The target was a trypsin inhibitor from the mimosoid clade.

Target sequence: QVLVDLDGDPLYNGMSYYILPVARGKGGGLELARTGSESCPRTVVQTRSETSRGLPARLASPYRILIGSNIPLTIEFQPQKPYSCHGHSSRSLQWKVEKTQMVKIASSDEEQRLFGPFQIQPYRNHYKLVYCESESRNHHDDCRDLGISIDDQQNRLLVVKNGDPLVVQFAKANRGGDD

Starting minibinder sequence: MKLTKEQLNELTLEQVGNKIIDMKIVVDHYNEKIENGQPAALSKEEIEEMQEDIAEYQEHVLKRLQ

Co-folded model of the target and the binder:
Amino acid sequence: QVLVDLDGDPLYNGMSYYILPVARGKGGGLELARTGSESCPRTVVQTRSETSRGLPARLASPYRILIGSNIPLTIEFQPQKPYSCHGHSSRSLQWKVEKTQMVKIASSDEEQRLFGPFQIQPYRNHYKLVYCESESRNHHDDCRDLGISIDDQQNRLLVVKNGDPLVVQFAKANRGGDD
Amino acid sequence: MKLTKEQLNELTLEQVGNKIIDMKIVVDHYNEKIENGQPAALSKEEIEEMQEDIAEYQEHVLKRLQ
């Protein structure tokens, strides 16, 4: 119900967090990589570096103060250095699901959404991320887990997956000490 | 984060109600931290502003129900 970060504080709407794995030894946080024929890093992956927190991600839902369980939210990477890649000029790094499976950033500003398809749910004393395709408010079968799938180039892709979700926890990225 | 009166008027009563609920949760969490001698993420001043916003938003809802 109340979702909390690693300091035990509520997740605040519109604040940025590192999305970190709970399991050790399989990689670090979430970031962007080039996969397939991409000329720019647009695919959301778990970094192979165990000590890397990945990129901070802004969690947002319209008209809320807190990010609660089972509310629709957008997830948008907020790197400290502006994202810049020849052939990709979108100002937003908002997550989307492509081909009903892979999590990538939007390829244009037109793909930005005010109401995102993602939710955070309690799972095994921590959290999981889910992708919800329909607006059915009373049926959790409309939501599918996000987990890790390894491609032939050894990228740890964040994907829509039945069972075996990535178990996550949240660390503040923009604490009050960023003077 | 603080909404103007115009912005508040543009929200549905449900949306305003959800903000009230969330703000009350924040205040309760702060009070629990203080009672347990634990550091709080927000300052006392930020909590006091939020309590003022709760009262303002509750009054807003009552006026719109008339």

All structures and changes in binding described here were predicted by computer, and none was measured in an experiment.

## Design 1

The starting binder served as the first template and received p.Gln15Leu, p.His29Tyr and p.Leu42Ser. The result was predicted to bind far worse and was discarded. In the template's second helix, Gln15 had rested against target Tyr63, while His29 had hydrogen-bonded to the backbone of target Gly8 and touched Asp9 and Pro10. Binder loop residue Leu42 had only grazed target Tyr12. The mutant could not be placed reliably on the target, so the damage could not be traced to any one mutation.

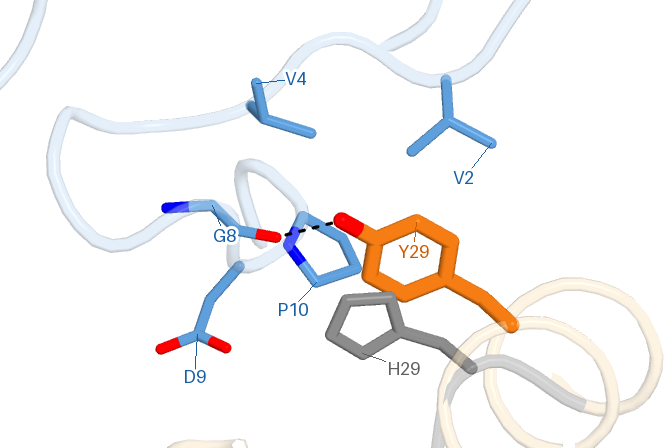
Binder mutation p.His29Tyr, with the old side chain in gray, the new one in orange, and target Val2, Val4, Gly8, Asp9 and Pro10 in blue. Only one of the repeated predictions is pictured each time, with dashes for its possible hydrogen bonds; the text follows the consensus of the predictions, so the two can differ.

## Design 2

With p.Lys19Tyr alone, in helix 2, the binder was predicted to bind better. Lys19 had lain against target Tyr63 and Ile65, and the tyrosine kept both contacts while also reaching Arg64. A broad aromatic ring probably covered this target loop better than a flexible lysine, and removing a positive charge near the arginine may have helped. This design became the template.

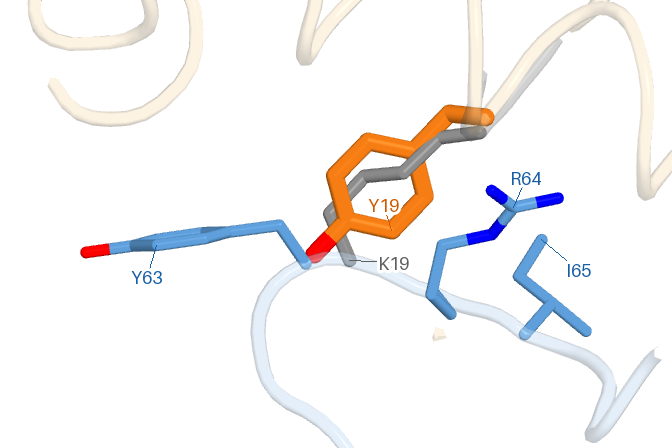
Binder mutation p.Lys19Tyr beside target Tyr63, Arg64 and Ile65.

## Design 3

Combining p.Gln15Trp, p.Tyr19Trp, p.Asp22Thr and p.Lys33His gave a design expected to bind far worse, so the template stayed. Binder Asp22 had formed a salt bridge with target Arg64 and hydrogen bonds to the backbone of Ile65 and Leu66, a role that uncharged threonine could hardly fill. The tryptophans may also have crowded target Tyr63, and histidine may have given up the salt bridge from binder Lys33 to target Asp9. No dependable model of the complex emerged to check these ideas.

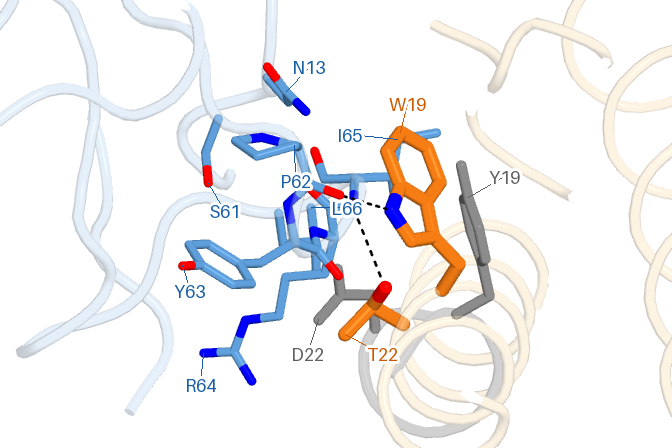
Binder mutations p.Tyr19Trp and p.Asp22Thr with target Asn13 and the stretch from Ser61 to Leu66.

## Design 4

The mutations p.Asn18Ser, p.Asp22Ala, p.His29Phe and p.Leu42Val were made together. Predicted binding was much worse, and the set was dropped. Binder Asn18 and Asp22 had both met target Arg64, His29 had met target Gly8 and Pro10, and Leu42 had brushed target Tyr12. Alanine has no side-chain group for salt bridges or hydrogen bonds, which made position 22 a likely cause, although the mutant's placement was too uncertain to tell.

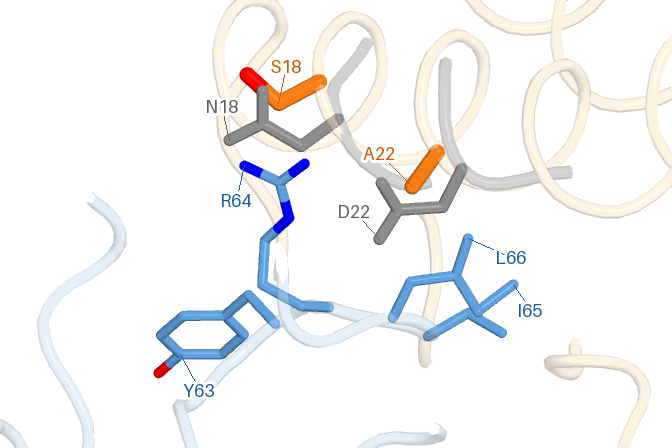
Binder mutations p.Asp22Ala and p.Asn18Ser, overlaid on the template's pose, with target Tyr63, Arg64, Ile65 and Leu66.

## Design 5

A single loop mutation, p.Leu11Ser, was predicted to make binding far worse and was not kept. Binder Leu11 had leaned on target Tyr63, whereas serine found no lasting partner on the target. Since nothing else changed, the loss belonged to this position. A small polar side chain probably could not replace the hydrophobic cover that leucine gave the aromatic ring.

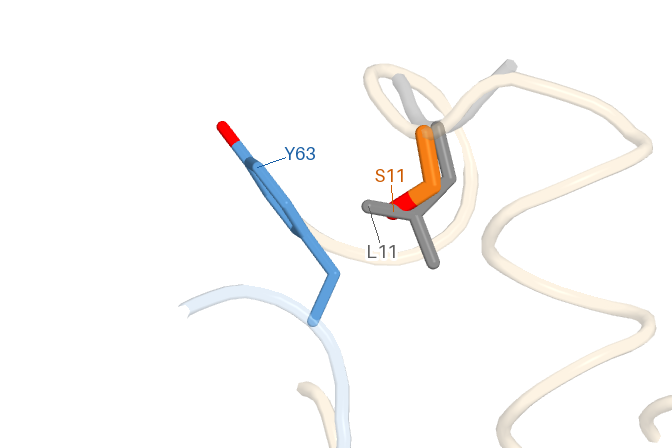
Binder mutation p.Leu11Ser next to target Tyr63.

## Design 6

This design carried p.Ala40Pro and p.Leu42Lys in a loop, with p.Tyr57Phe and p.Leu62Lys in helix 3. It was predicted to bind better and became the template. Where Leu42 had hardly reached target Tyr12, Lys42 lay against it, perhaps because the longer chain could run along the ring. The other mutated positions had no stable target contact before or after. Proline may have stiffened the loop, but the gain could be credited only to the whole set.

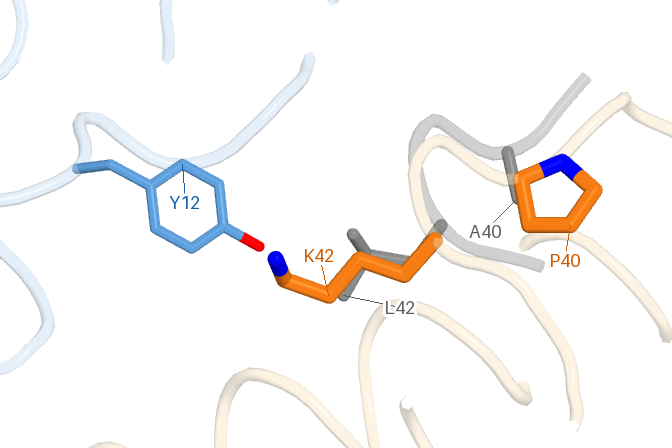
Binder mutations p.Leu42Lys and p.Ala40Pro, shown with target Tyr12.

## Design 7

Tested by itself, p.His29Phe gave a binder computed to bind worse, leaving the template in place. His29 had hydrogen-bonded to target Asp9 and touched Pro10. Phenylalanine lost the bond but settled against target Val2, Val4 and Pro10. Nearby, binder Tyr30 gained hydrogen bonds to target Asp9 and Tyr12 and contact with Pro10, while binder Ile25 lost target Val2 and binder Val26 lost target Tyr12. The ring seemed suited to its hydrophobic patch, but in this sequence the surrounding shifts may have outweighed that benefit.

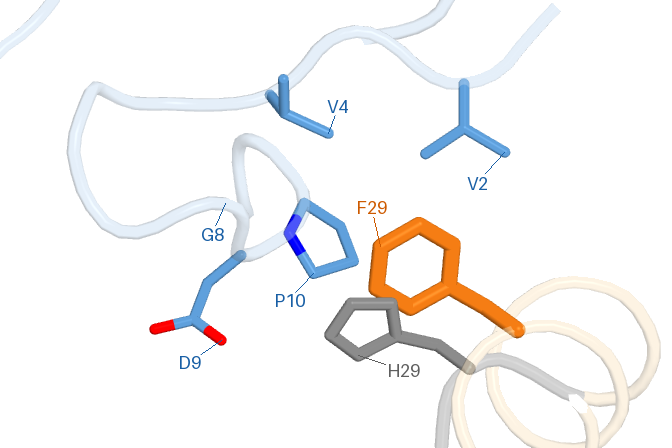
Binder mutation p.His29Phe among target Val2, Val4, Gly8, Asp9 and Pro10.

## Design 8

Next came p.Leu11Phe, p.Ile25Met, p.Val26Leu and p.Lys33Arg, in a design that was predicted to bind worse and set aside. Phe11 still met target Tyr63, Leu26 added target Pro10, and Arg33 turned a marginal contact with target Asp9 into a salt bridge. Binder Tyr30 also gained a hydrogen bond to target Tyr12. However, Met25 exchanged target Leu66 for Gln1, and binder Tyr19 and Lys42 lost target Tyr63 and Tyr12, respectively. The larger side chains may have disturbed a fit that was already snug.

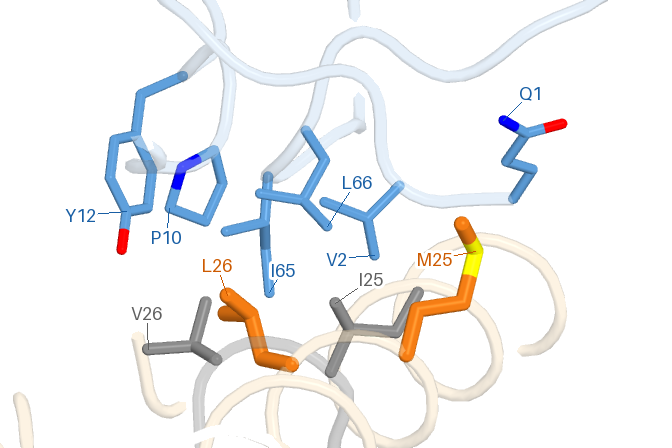
Binder mutations p.Val26Leu and p.Ile25Met with target Gln1, Val2, Pro10, Tyr12, Ile65 and Leu66.

## Design 9

After p.Glu32Ala, in helix 2, the binder was predicted to bind about as well as before. Neither glutamate nor alanine made a persistent contact with the target, which suggested that this charge mattered little on its own. The template was retained.

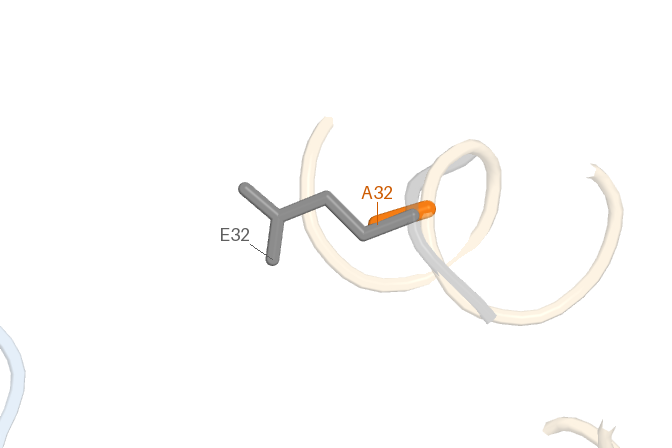
Binder mutation p.Glu32Ala, with no target residue near enough to draw.

## Design 10

The mutation p.Ile21Val left predicted binding essentially unchanged and was not adopted. Although it adjoined binder Asp22, position 21 did not steadily engage the target with either side chain. Consecutive residues in a helix point in different directions, which probably explained why this trimming was tolerated.

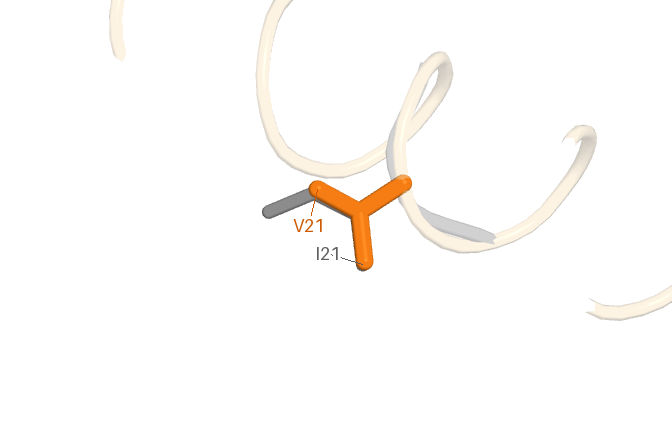
Binder mutation p.Ile21Val, with no target residue within drawing range.

## Design 11

When p.His29Phe, p.Glu32Ala and p.Ile34Val were combined, the design was predicted to bind better, and it became the template. Phe29 again traded the hydrogen bond to target Asp9 for a seat against Val2, Val4 and Pro10. This time binder Ile25 and Val26 kept their contacts, binder Lys33 gained a hydrogen bond to the backbone of target Asp7, and binder Ala41 came to rest on target Asp9.

Positions 32 and 34 had no regular target contact before or after. Their smaller side chains may have let the helix accommodate the ring, but p.Ile34Val was never tested alone, and the contacts did not reveal how the mutations cooperated. A mutation that was unfavorable alone had thus been worth revisiting in combination.

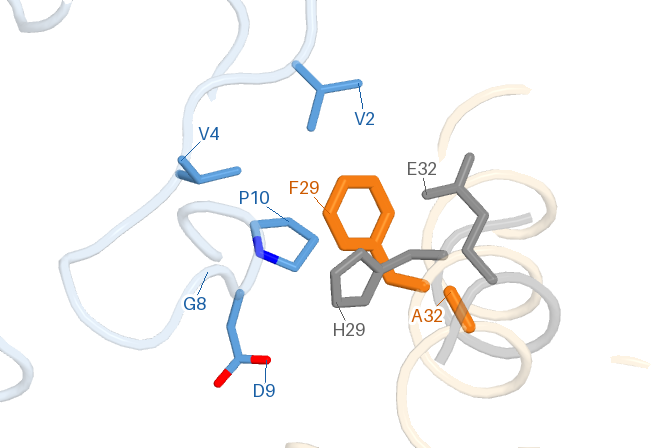
Binder mutations p.His29Phe and p.Glu32Ala with target Val2, Val4, Gly8, Asp9 and Pro10.

## Design 12

A design bearing p.Gln15His, p.Asn18Leu, p.Asp22His and p.Glu46Val was expected to bind far worse and went no further. Binder Gln15 and Asn18 had touched target Tyr63 and Arg64, respectively, while Glu46 in helix 3 had no consistent partner. No trustworthy arrangement of the new complex was found. A plausible cause was again the loss of the Asp22 carboxylate, since histidine could not supply a negative charge to target Arg64.

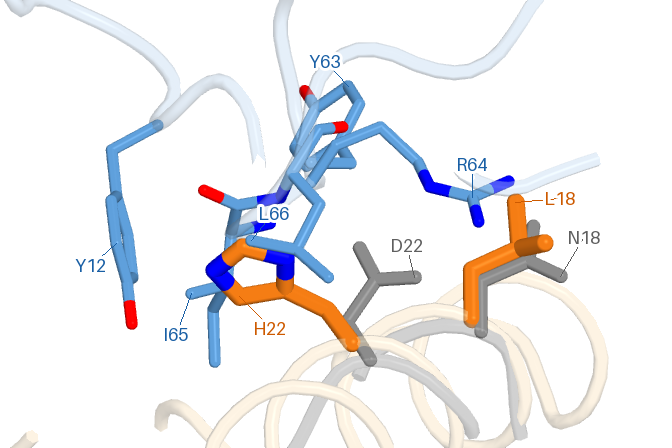
Binder mutations p.Asp22His and p.Asn18Leu, superimposed on the template's pose, with target Tyr12 and Tyr63 through Leu66.

## Design 13

With p.Gln15Ile, p.Tyr19Val, p.Asp22Tyr and p.Ala41Phe, modelled binding was much worse, so the template stood. These mutations removed the ring that had spanned target Tyr63 to Ile65, replaced the acidic partner of target Arg64 with a bulky neutral residue, and enlarged the alanine beside target Asp9. Any of them could have hurt, and the binder's position was too doubtful for new contacts to be read.

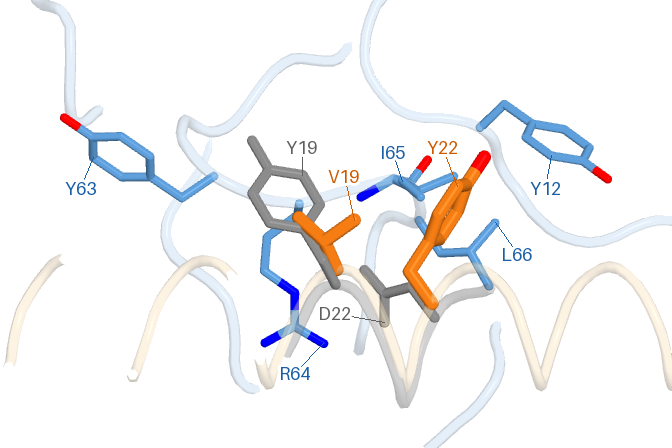
Binder mutations p.Asp22Tyr and p.Tyr19Val, placed in the template's pose, with target Tyr12 and Tyr63 through Leu66.

## Design 14

Introducing p.Gln15Asp, p.Asn18Glu and p.Lys42Ile produced a binder predicted to bind worse, and none was carried forward. Asp15 formed a salt bridge with target Arg137, and Glu18 formed one with target Arg64. Yet position 15 no longer lay against target Tyr63, and Ile42 only skimmed target Tyr12. Charged groups must shed water to pair, so the new bridges may have returned too little to offset the lost packing.

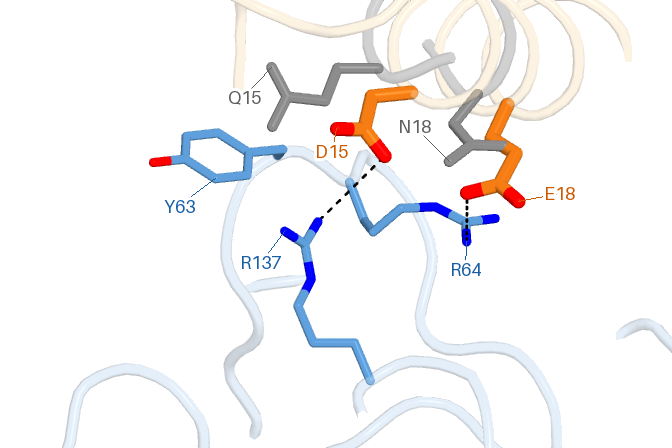
Binder mutations p.Asn18Glu and p.Gln15Asp with target Tyr63, Arg64 and Arg137.

## Design 15

This design joined p.Asn18Gly, p.Val26Ile, p.Pro39Lys and p.Phe57Tyr. It was computed to bind worse and did not replace the template. Gly18 kept little of asparagine's contact with target Arg64, while Ile26 met target Tyr12 and Leu66 as valine had. Positions 39 and 57 remained without stable target contacts. Elsewhere, binder Lys33 lost its hydrogen bond to target Asp7, and binder Ala41 left target Asp9. Adding glycine to a helix and removing proline from a loop may both have loosened the binder.

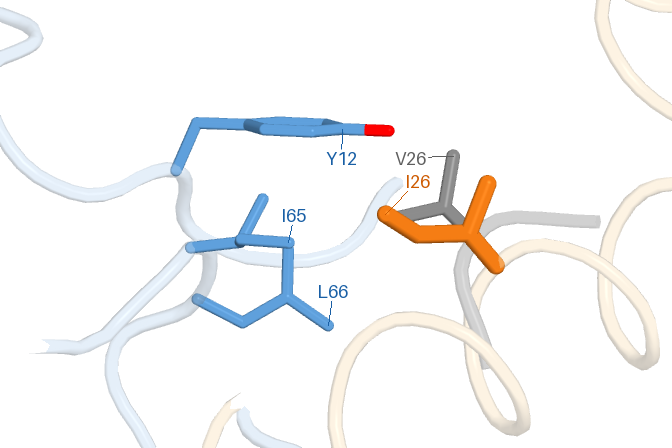
Binder mutation p.Val26Ile beside target Tyr12, Ile65 and Leu66.

## Design 16

Together, p.Asn18Glu, p.Val26Met, p.Phe29Met and p.Ala41Asn were predicted to make binding far worse, and the template was kept. Glu18 touched target Arg64 without a salt bridge, and Met26 added target Ile65. Met29 held target Pro10 but lost Val2 and Val4, while Asn41 made only glancing contacts with target Asp9, Pro10 and Tyr12. Binder Tyr19 also lost target Arg64, and binder Lys33 lost its bond to target Asp7. Poorer coverage of the hydrophobic patch may have contributed, though no mutation was isolated.

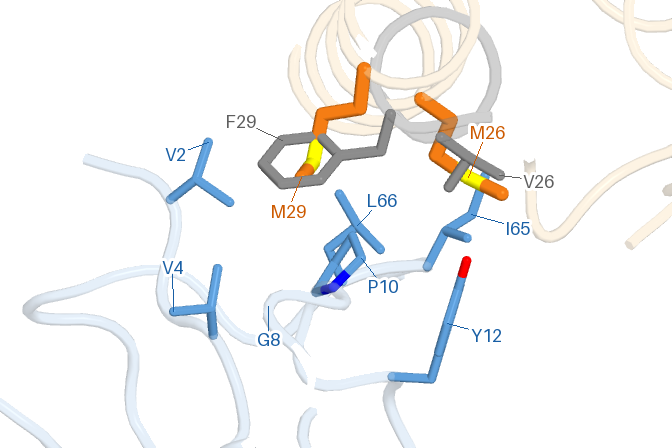
Binder mutations p.Phe29Met and p.Val26Met with target Val2, Val4, Gly8, Pro10, Tyr12, Ile65 and Leu66.

## The final binder and what the target favored

Design 11 was the best overall. It carried p.Lys19Tyr, p.His29Phe, p.Glu32Ala, p.Ile34Val, p.Ala40Pro, p.Leu42Lys, p.Tyr57Phe and p.Leu62Lys, and it was predicted to bind far better than the starting binder, with a confidently modelled interface.

Final sequence: MKLTKEQLNELTLEQVGNYIIDMKIVVDFYNAKVENGQPPAKSKEEIEEMQEDIAEFQEHVKKRLQ

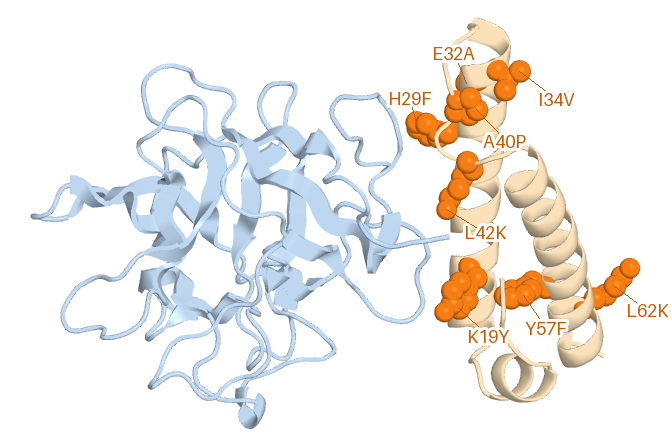
The whole final complex, with the target in pale blue, the binder in pale orange, and side chains that differ from the start as orange spheres.

Along the target loop from Tyr63 to Leu66, the predictions favored a hydrophobic residue such as leucine at binder position 11, tyrosine at 19, and aspartate at 22 to engage both target Arg64 and the adjoining backbone. Binder Gln15 and Asn18 supported this group, while the moderately sized Ile25 and Val26 covered target Leu66. Every design that replaced Asp22 lacked a reliable bound structure, although each carried other mutations too.

Near the target's amino terminus, the predictions favored binder Phe29 against target Val2, Val4 and Pro10, but only when accompanied by binder Ala32 and Val34. The preferred combination also placed binder Lys33 by target Asp7 and Asp9, the small binder Ala41 by target Asp9, and the long binder Lys42 on target Tyr12.

The predictions argued against a small polar residue at binder position 11 and, on the weaker evidence of combined mutations, against removing Asp22, enlarging several interface residues at once, or giving up packing on the target's tyrosines in exchange for extra salt bridges.